The starting design was a 63-residue minibinder that lay with two helices against a response regulator from Fulvivirga, possibly one domain of a larger protein.

Target sequence: MTLDVIDKKSLKVVLIDDDDISSFIYRKIIEKSGVRSDHVKTFLKGEDGLNYLSNILSDTEEFPDLILLDINMPVMDGWGFLEAYGEKIWPNLEKRVVLCMLSSSVYQEDIKRAYSFTHVNDYVSKPLTTNTLEKLLAKHFGD

Starting binder sequence: GPALTPQDREFLSEQDATIAEQPNLSPLAKALFRLLVLIYMEKQRRERARIERRHQRRRRRRQ

Backbone model:
């Protein structure tokens, strides 16, 4: 009787990652975990993700429950996204949102930097596996 | 190049299994999916190398 009690079909996920191939692979992993395909939105640029979130800020049904944010993006990197998110979105949130950093770095200084933002809830090393994603979902959305 | 980590091996094994389980993909489509996974892994290796060099530069500056 240790079945997953998370209603994954209701979860809405935003993935922000500059790479088409990475986005395709991670979308498949997210869908395999049980999240509906039409509940996953992907953005190749941080600014586009930020604009989308700003536009739906007051729509709690559409706003994501989970944001997966790649740190290493060109132009607006994940750090720049975190600063803008913390200024423009996070103070006005009307629901609980889990923001998880995806990074190829395992260095402590990068992890500490991520957690210096109070709106960062988790930090996961790449490549993201199904097991890691399921643990992440259970940790933040499980009973 | 750097050796595969245990997490890398887990990821590759999962992707191989996931691709094999796709009933609607032709053999060609499965091969292309596997190629995408390999390209992704090479990009990850390159990103790790860039991160390692940045880390080494930070340590040298403190000396």
């Amino acid at each position: 009787m240790t079945l997953d009690v998370i209603d994954k079909k209701s979860l809405k996920v935003v993935l922000i990652d500059d790479d088409d191939i990475s986005s395709f692979i991670y979308r498949k992993i997210i869908e395999k975990s049980g999240v509906r395909s039409d509940h996953v939105k992907t953005f190749l640029k941080g600014e586009d993700g930020l604009n989308y979130l700003s536009n739906i800020l007051s729509d709690t049904e559409e706003f994501p429950d989970l944001i997966l944010l790649d740190i290493n993006m060109p132009v607006m990197d994940g750090w720049g996204f975190l600063e803008a998110y913390g200024e423009k979105i996070w103070p006005n949130l009307e629901k609980r949102v889990v923001l998880c950093m995806l990074s190829s770095s395992v260095y402590q200084e990068d992890i500490k930097r991520a957690y210096s933002f109070t709106h960062v809830n988790d930090y996961v090393s790449k490549p993201l596996t199904t097991n890691t994603l399921e643990k992440l979902l259970a940790k933040h959305f499980g009973d | 190049g750097p050796a595969l980590t245990p997490q890398d091996r887990e990821f590759l094994s999962e992707q191989d299994a996931t691709i094999a389980e796709q009933p609607n993909l032709s053999p060609l489509a499965k091969a292309l999916f596997r190629l995408l996974v390999l390209i992704y892994m090479e990009k990850q290796r390159r990103e790790r190398a860039r991160i390692e060099r940045r880390h080494q530069r930070r340590r040298r500056r403190r000396q």

In the binder's first helix, Q7, E10, F11 and E14 followed the target segment from S125 to T130. In the second, F33, L36, I39 and Y40 covered a largely nonpolar patch around target I21, F24 and I25. This helix continued past the target loops bearing N72, S104 and Y107, until binder R58 paired with target E109 and D110. All structures and binding effects described here were predicted by a model, and none was measured experimentally.

## Mutant 1: F11N, Y40H, E47T

Binder F11 lay against target I25, P127 and T129, while binder Y40 and E47 hydrogen-bonded to target Y26 and N72, respectively. The mutant ranked far lower than the starting design. It could not be placed reliably on the target, so contacts offered no explanation, although the loss of nonpolar surface was a plausible cause.

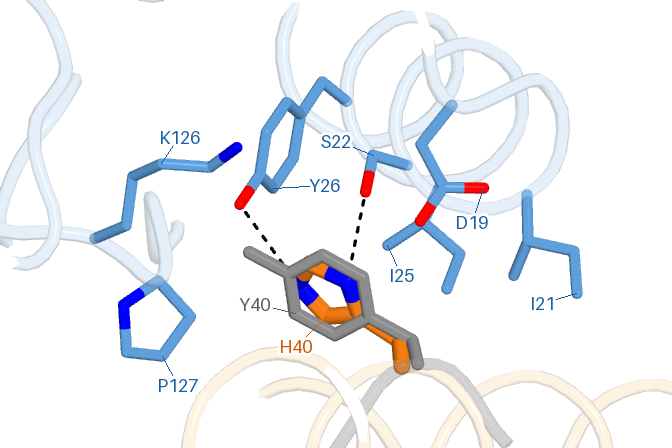
Y40H near target S22, I25 and Y26, with the old side chain in gray, the new one in orange and target residues in blue. The close-ups each come from a single predicted structure, whose polar contacts are dashed; some don't hold up in repeat predictions, and the text doesn't count them.

## Mutant 2: Y40H, I51F, H55Y

Binder Y40 touched target S22, I25, Y26 and P127, and binder I51 and H55 both met target Y107. Predicted binding was essentially unchanged, and the starting design was kept. H40 gave up target P127 but hydrogen-bonded to S22 and Y26, while the other new rings maintained contact with Y107. Histidine thus seemed tolerable, which pointed to F11N or E47T as the problem in mutant 1.

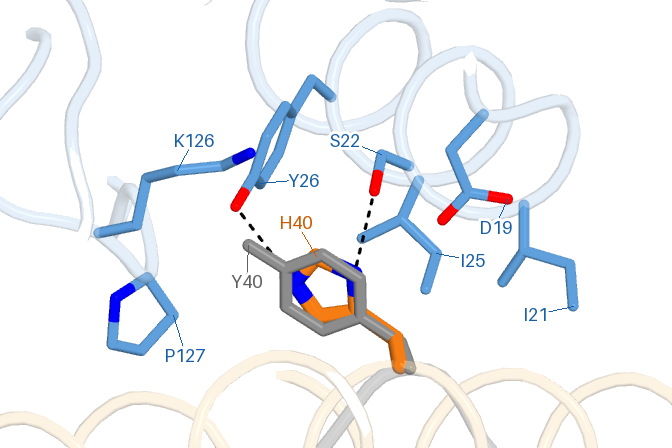
Y40H beside target S22, I25, Y26 and P127.

## Mutant 3: E14Y, V37I, E52Q

Binder E14 hydrogen-bonded to the backbone and side chain of target T130, whereas binder V37 and E52 only grazed the target. The calculation strongly disfavored this mutant. I37 gained packing against target I25, but Y14 scarcely reached target T130. The lost hydrogen bonds, which a carboxylate is well suited to accept, probably outweighed the added packing.

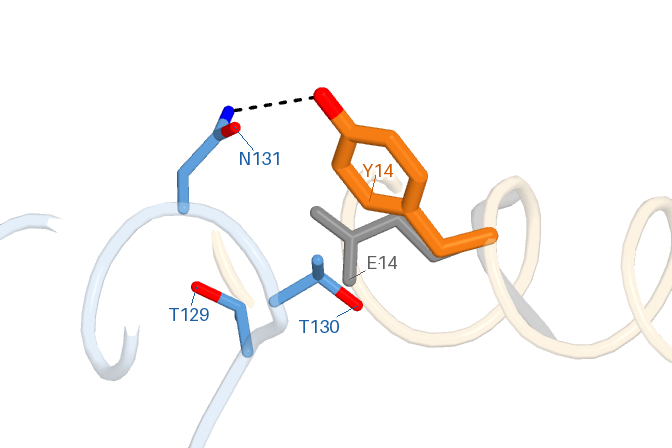
E14Y beside target T129, T130 and N131.

## Mutant 4: T18D, Y40L, K43R

Binder T18 hydrogen-bonded to target K32, binder Y40 to target Y26, and binder K43 formed a salt bridge with target D19. Predicted binding improved, and this mutant became the working design.

The binder's new D18 formed a salt bridge with target K32, and R43 spanned target D19 and D20 with its broad guanidinium group. The smaller L40 still rested on target S22 and I25, while binder F11 gained contact with target Y26 and L128. Better charge pairing and rearranged packing may both have contributed.

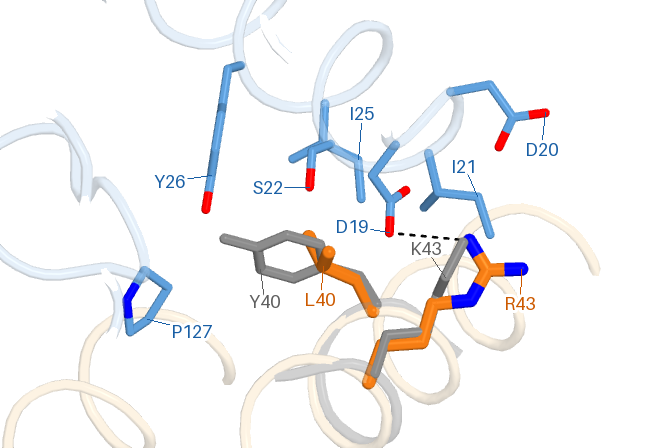
Y40L and K43R with target D19, D20, S22 and I25.

## Mutant 5: V37I, E47S, R48T

Binder V37 rested on target I25, while binder E47 and R48 hydrogen-bonded to target N72 and the K126 backbone, respectively. This mutant ranked far below the working design. I37 kept its contact, but S47 and T48 hardly touched the target, suggesting that they were too short to reach its loops.

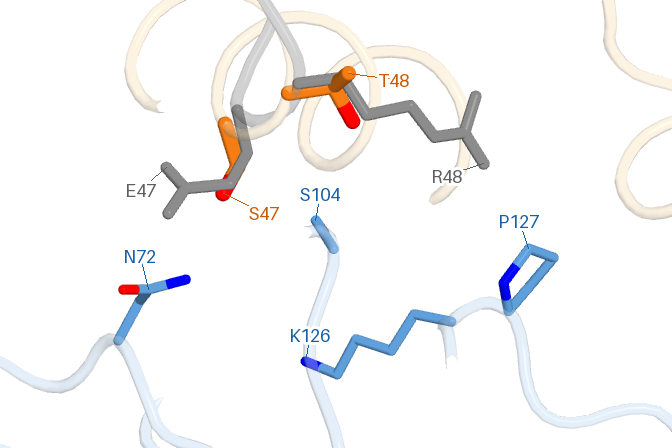
E47S and R48T near target N72, S104 and K126.

## Mutant 6: F11Y, L40Y, R48K

Binder F11 sat among target I25, Y26 and P127 to T129. Binder L40 touched target S22 and I25, and binder R48 the target K126 backbone. A much weaker binder was predicted.

Y11 hydrogen-bonded to the target L128 backbone but withdrew from I25 and Y26, and binder Q7 lost its hydrogen bonds. K48 met target S104 instead of K126. Because Y40 simply recovered its original contacts, a likely additional cost was the Y11 hydroxyl shifting the first helix.

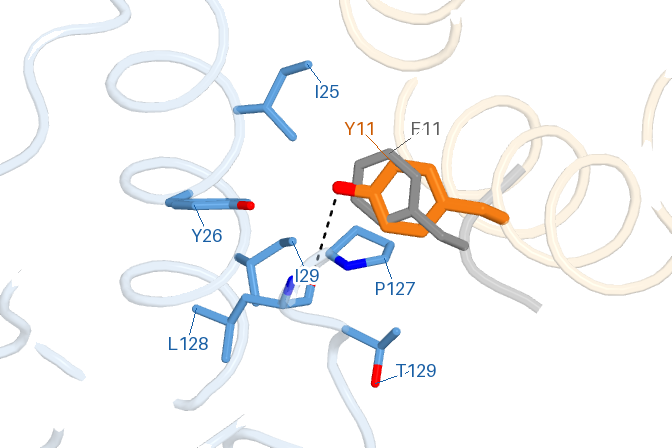
F11Y among target I25, Y26, P127, L128 and T129.

## Mutant 7: D8Q, E14G, I51L

Binder D8 only brushed target P127, binder E14 held target T130, and binder I51 lay on target S104, S105 and Y107. Predicted binding was sharply reduced. G14 lost the hydrogen bonds to target T130, and L51 no longer met target Y107. Glycine, which also tends to destabilize helices, was the likeliest cause, though it was not tested alone.

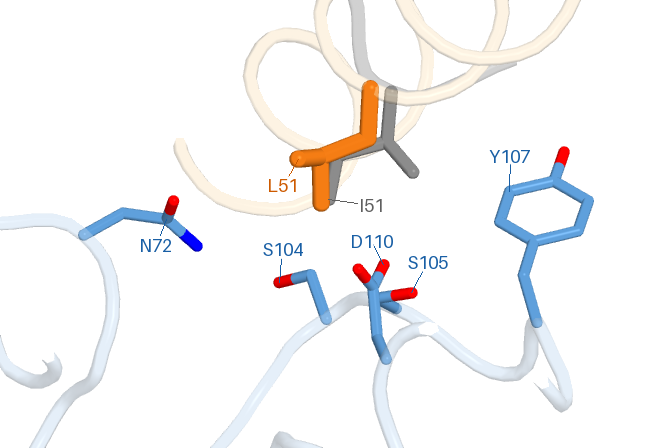
I51L beside target S104, S105 and Y107.

## Mutant 8: E10Q, R48E, E52L

Binder E10 leaned on target T129, while binder R48 and E52 hydrogen-bonded to the target K126 backbone and Y107, respectively. The combination was heavily disfavored by the calculation. None of the new residues kept those interactions, so the losses may have accumulated. Glutamate in particular cannot donate a hydrogen bond to a backbone carbonyl as arginine can.

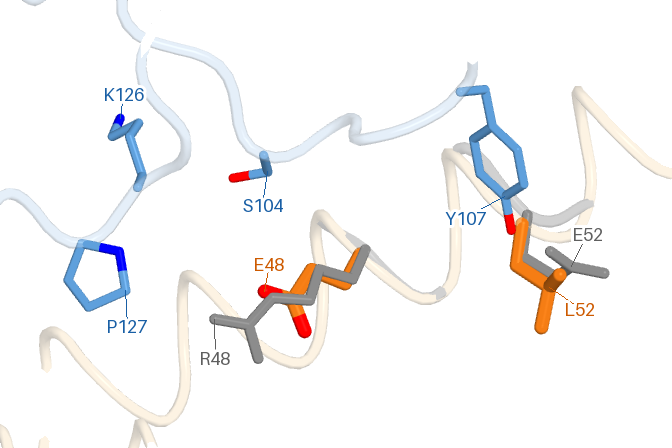
R48E and E52L near target S104, Y107 and K126.

## Mutant 9: F11H, F33L, V37I

Binder F11 bridged target I25 and Y26 and the P127 loop, while binder F33 and V37 touched target F24 and I25, respectively. The mutant was expected to bind far more weakly. H11 retained only target P127, L33 moved from target F24 to I25, and binder Q7 again lost its hydrogen bonds. A smaller, more polar ring apparently could not seat the first helix as phenylalanine did.

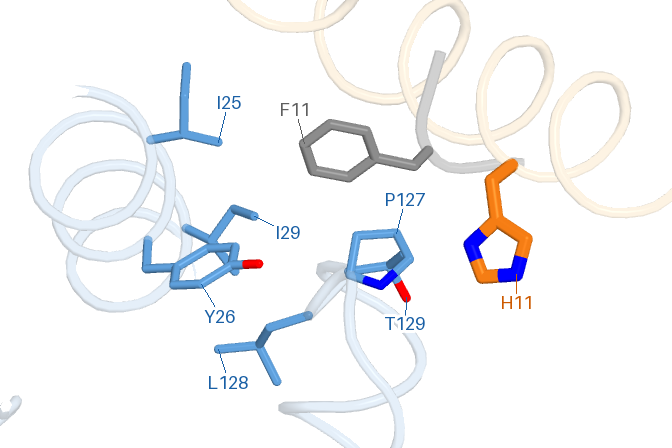
F11H among target I25, Y26, P127 and L128.

## Mutant 10: E14Q, L40D, E47R

Binder E14 and E47 hydrogen-bonded to target T130 and N72, respectively, and binder L40 covered target S22 and I25. The result ranked much lower. Q14 kept the backbone hydrogen bond to target T130 but not the side-chain one, and R47 formed salt bridges with target D18 and D70. D40 placed a negative charge against nonpolar surface and close to target D19, which probably cost more than the salt bridges returned.

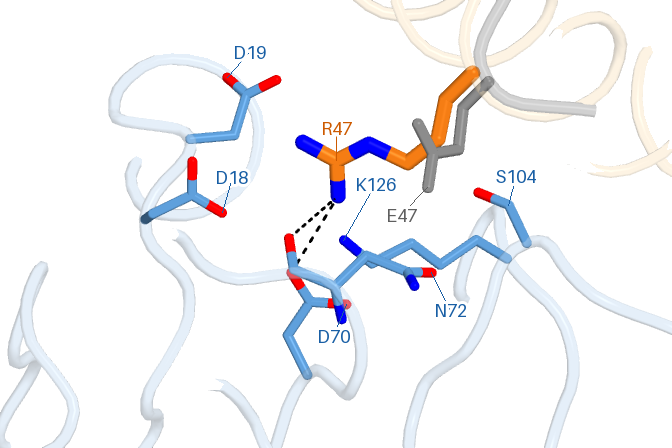
E47R near target D18, D70, N72 and K126.

## Mutant 11: E10W, L40N, R43K

Binder E10 touched target T129, binder L40 lay on target S22 and I25, and binder R43 paired with target D19 and D20. Together the replacements greatly reduced predicted binding. W10 found no stable contact, and K43 lost target D20. N40 hydrogen-bonded to target S22, but its small amide was presumably a poor cover for I25.

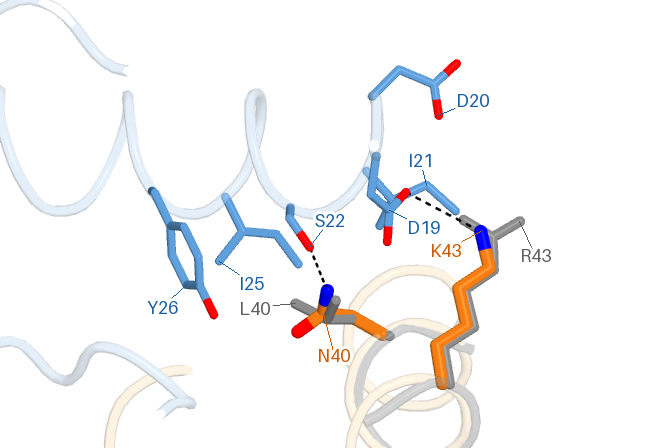
L40N and R43K with target D19, D20, S22 and I25.

## Mutant 12: D18S, Q44E, E47R

Binder D18 paired with target K32, while binder Q44 and E47 hydrogen-bonded to target Y26 and N72, respectively. The mutant ranked about level with the working design and was not adopted. S18 and E44 hydrogen-bonded to target K32 and S104, respectively. R47 reached target D18 and D70 but also approached the positive K126, so gains and losses may have cancelled.

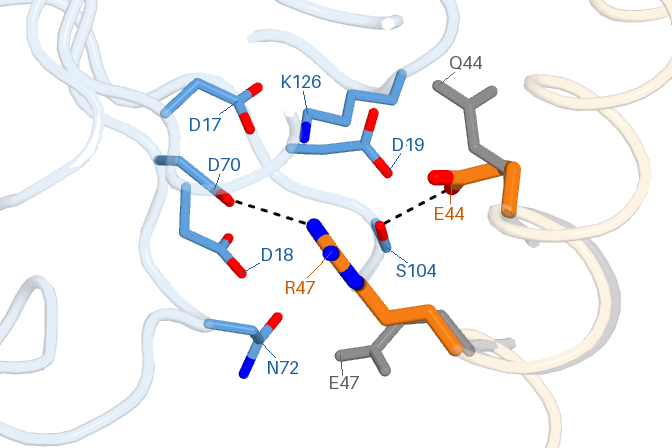
E47R and Q44E near target D18, D70, S104 and K126.

## Mutant 13: F33W, E47K, H55E

Binder F33 touched target F24, binder E47 met target N72 and S104, and binder H55 hydrogen-bonded to target E109 and D110. The calculation showed no clear preference, and the working design stayed. W33 added target K28, and K47 paired with target D18 and D70. Repulsion may have offset this, since K47 lay near target K126 and E55 near target E109.

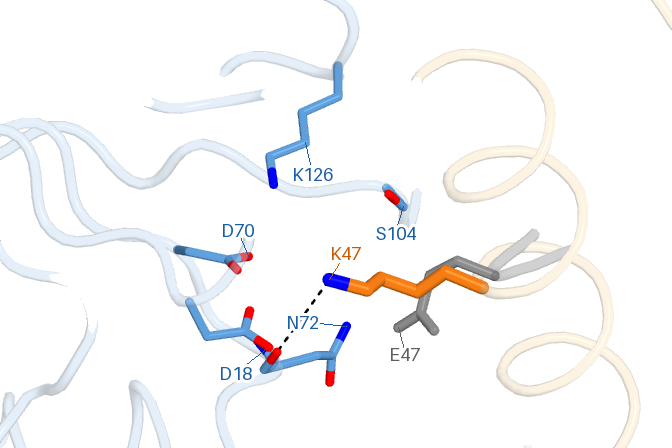
E47K beside target D18, D70 and K126.

## Mutant 14: F33M, M41I, Q44E

Binder F33 and M41 rested on target F24 and P127, respectively, and binder Q44 touched target Y26, K126 and P127. This mutant was favored by the calculation and became the working design.

M33 reached target K28 as well as F24, I41 kept target P127, and E44 formed a salt bridge with target K126 and a hydrogen bond to S104. That salt bridge, absent when E44 accompanied R47 in mutant 12, was a plausible source of the gain, but its effect was not separated from the packing changes.

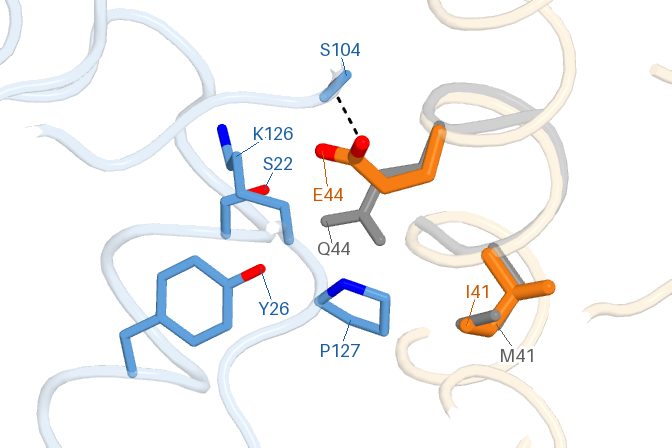
Q44E and M41I with target Y26, S104, K126 and P127.

## Mutant 15: R9Y, Q22D, N24S

Binder R9, in the first helix, and Q22 and N24, in the connecting loop, had no lasting contact with the target. Predicted binding remained about the same, and the replacements were not kept. The new residues also stayed clear of the target, which probably explained the tolerance.

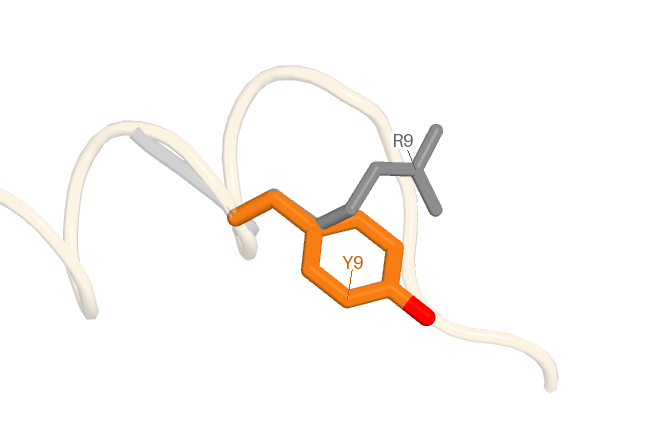
R9Y, with no target residue near enough to be drawn.

## Mutant 16: L28A, E47K, A49G

Binder L28 and A49 lay outside the interface, while binder E47 met target N72 and S104. The mutant ranked alongside the working design, which was retained. K47 again paired with target D18 and D70 while sitting near K126, apparently an even trade for the glutamate's contacts.

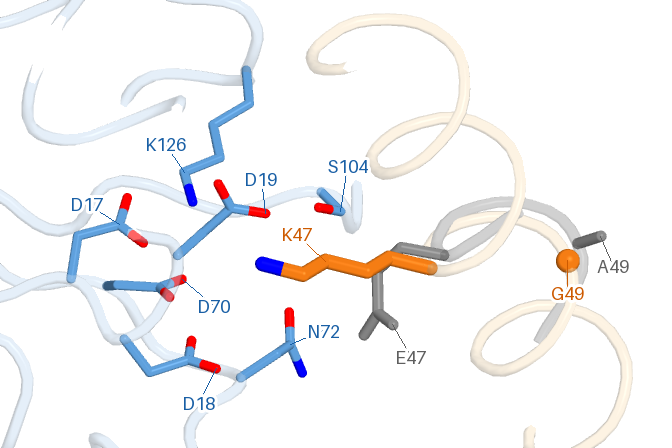
E47K and A49G, shown with target D18, D70, N72 and K126.

## The resulting design and what the target favors

Mutant 14 was the best design overall and ranked higher than the start. It carried T18D, Y40L and K43R from mutant 4, together with F33M, M41I and Q44E.

Final binder sequence: GPALTPQDREFLSEQDADIAEQPNLSPLAKALMRLLVLILIERERRERARIERRHQRRRRRRQ

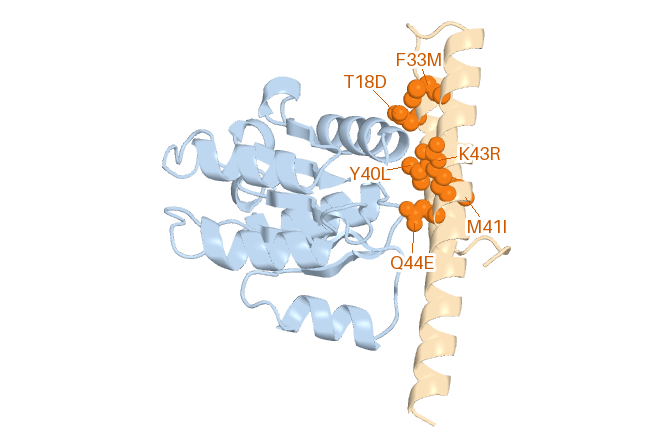
The whole final complex, with the target in pale blue, the binder in pale orange and side chains that differ from the start as orange spheres.

Because replacements always came in groups, the preferences at single positions were inferred. On the binder's first helix, the predictions favored phenylalanine at 11, between target I25 and the P127 loop, and glutamate at 14, hydrogen-bonded to target T130, supported by binder Q7 and E10. On the second, they favored nonpolar cover for target I21, F24, I25 and P127, supplied by binder M33, L36, I39, L40 and I41.

Around this core, the predictions favored complementary charges: binder D18 with target K32, binder R43 with target D19 and D20, and binder E44 with target K126. Arginines near the binder's C-terminus faced target E109 and D110, although they were never varied. Binder position 47, facing mixed charges, accepted long side chains of either sign.

The changes to avoid were those seen only in strongly disfavored mutants, chiefly more polar residues at binder position 11, replacement of E10, E14 or R48, aspartate or asparagine at 40, and short side chains at 47. V37I and replacements of binder E52 also appeared only in such mutants, but always beside other likely causes.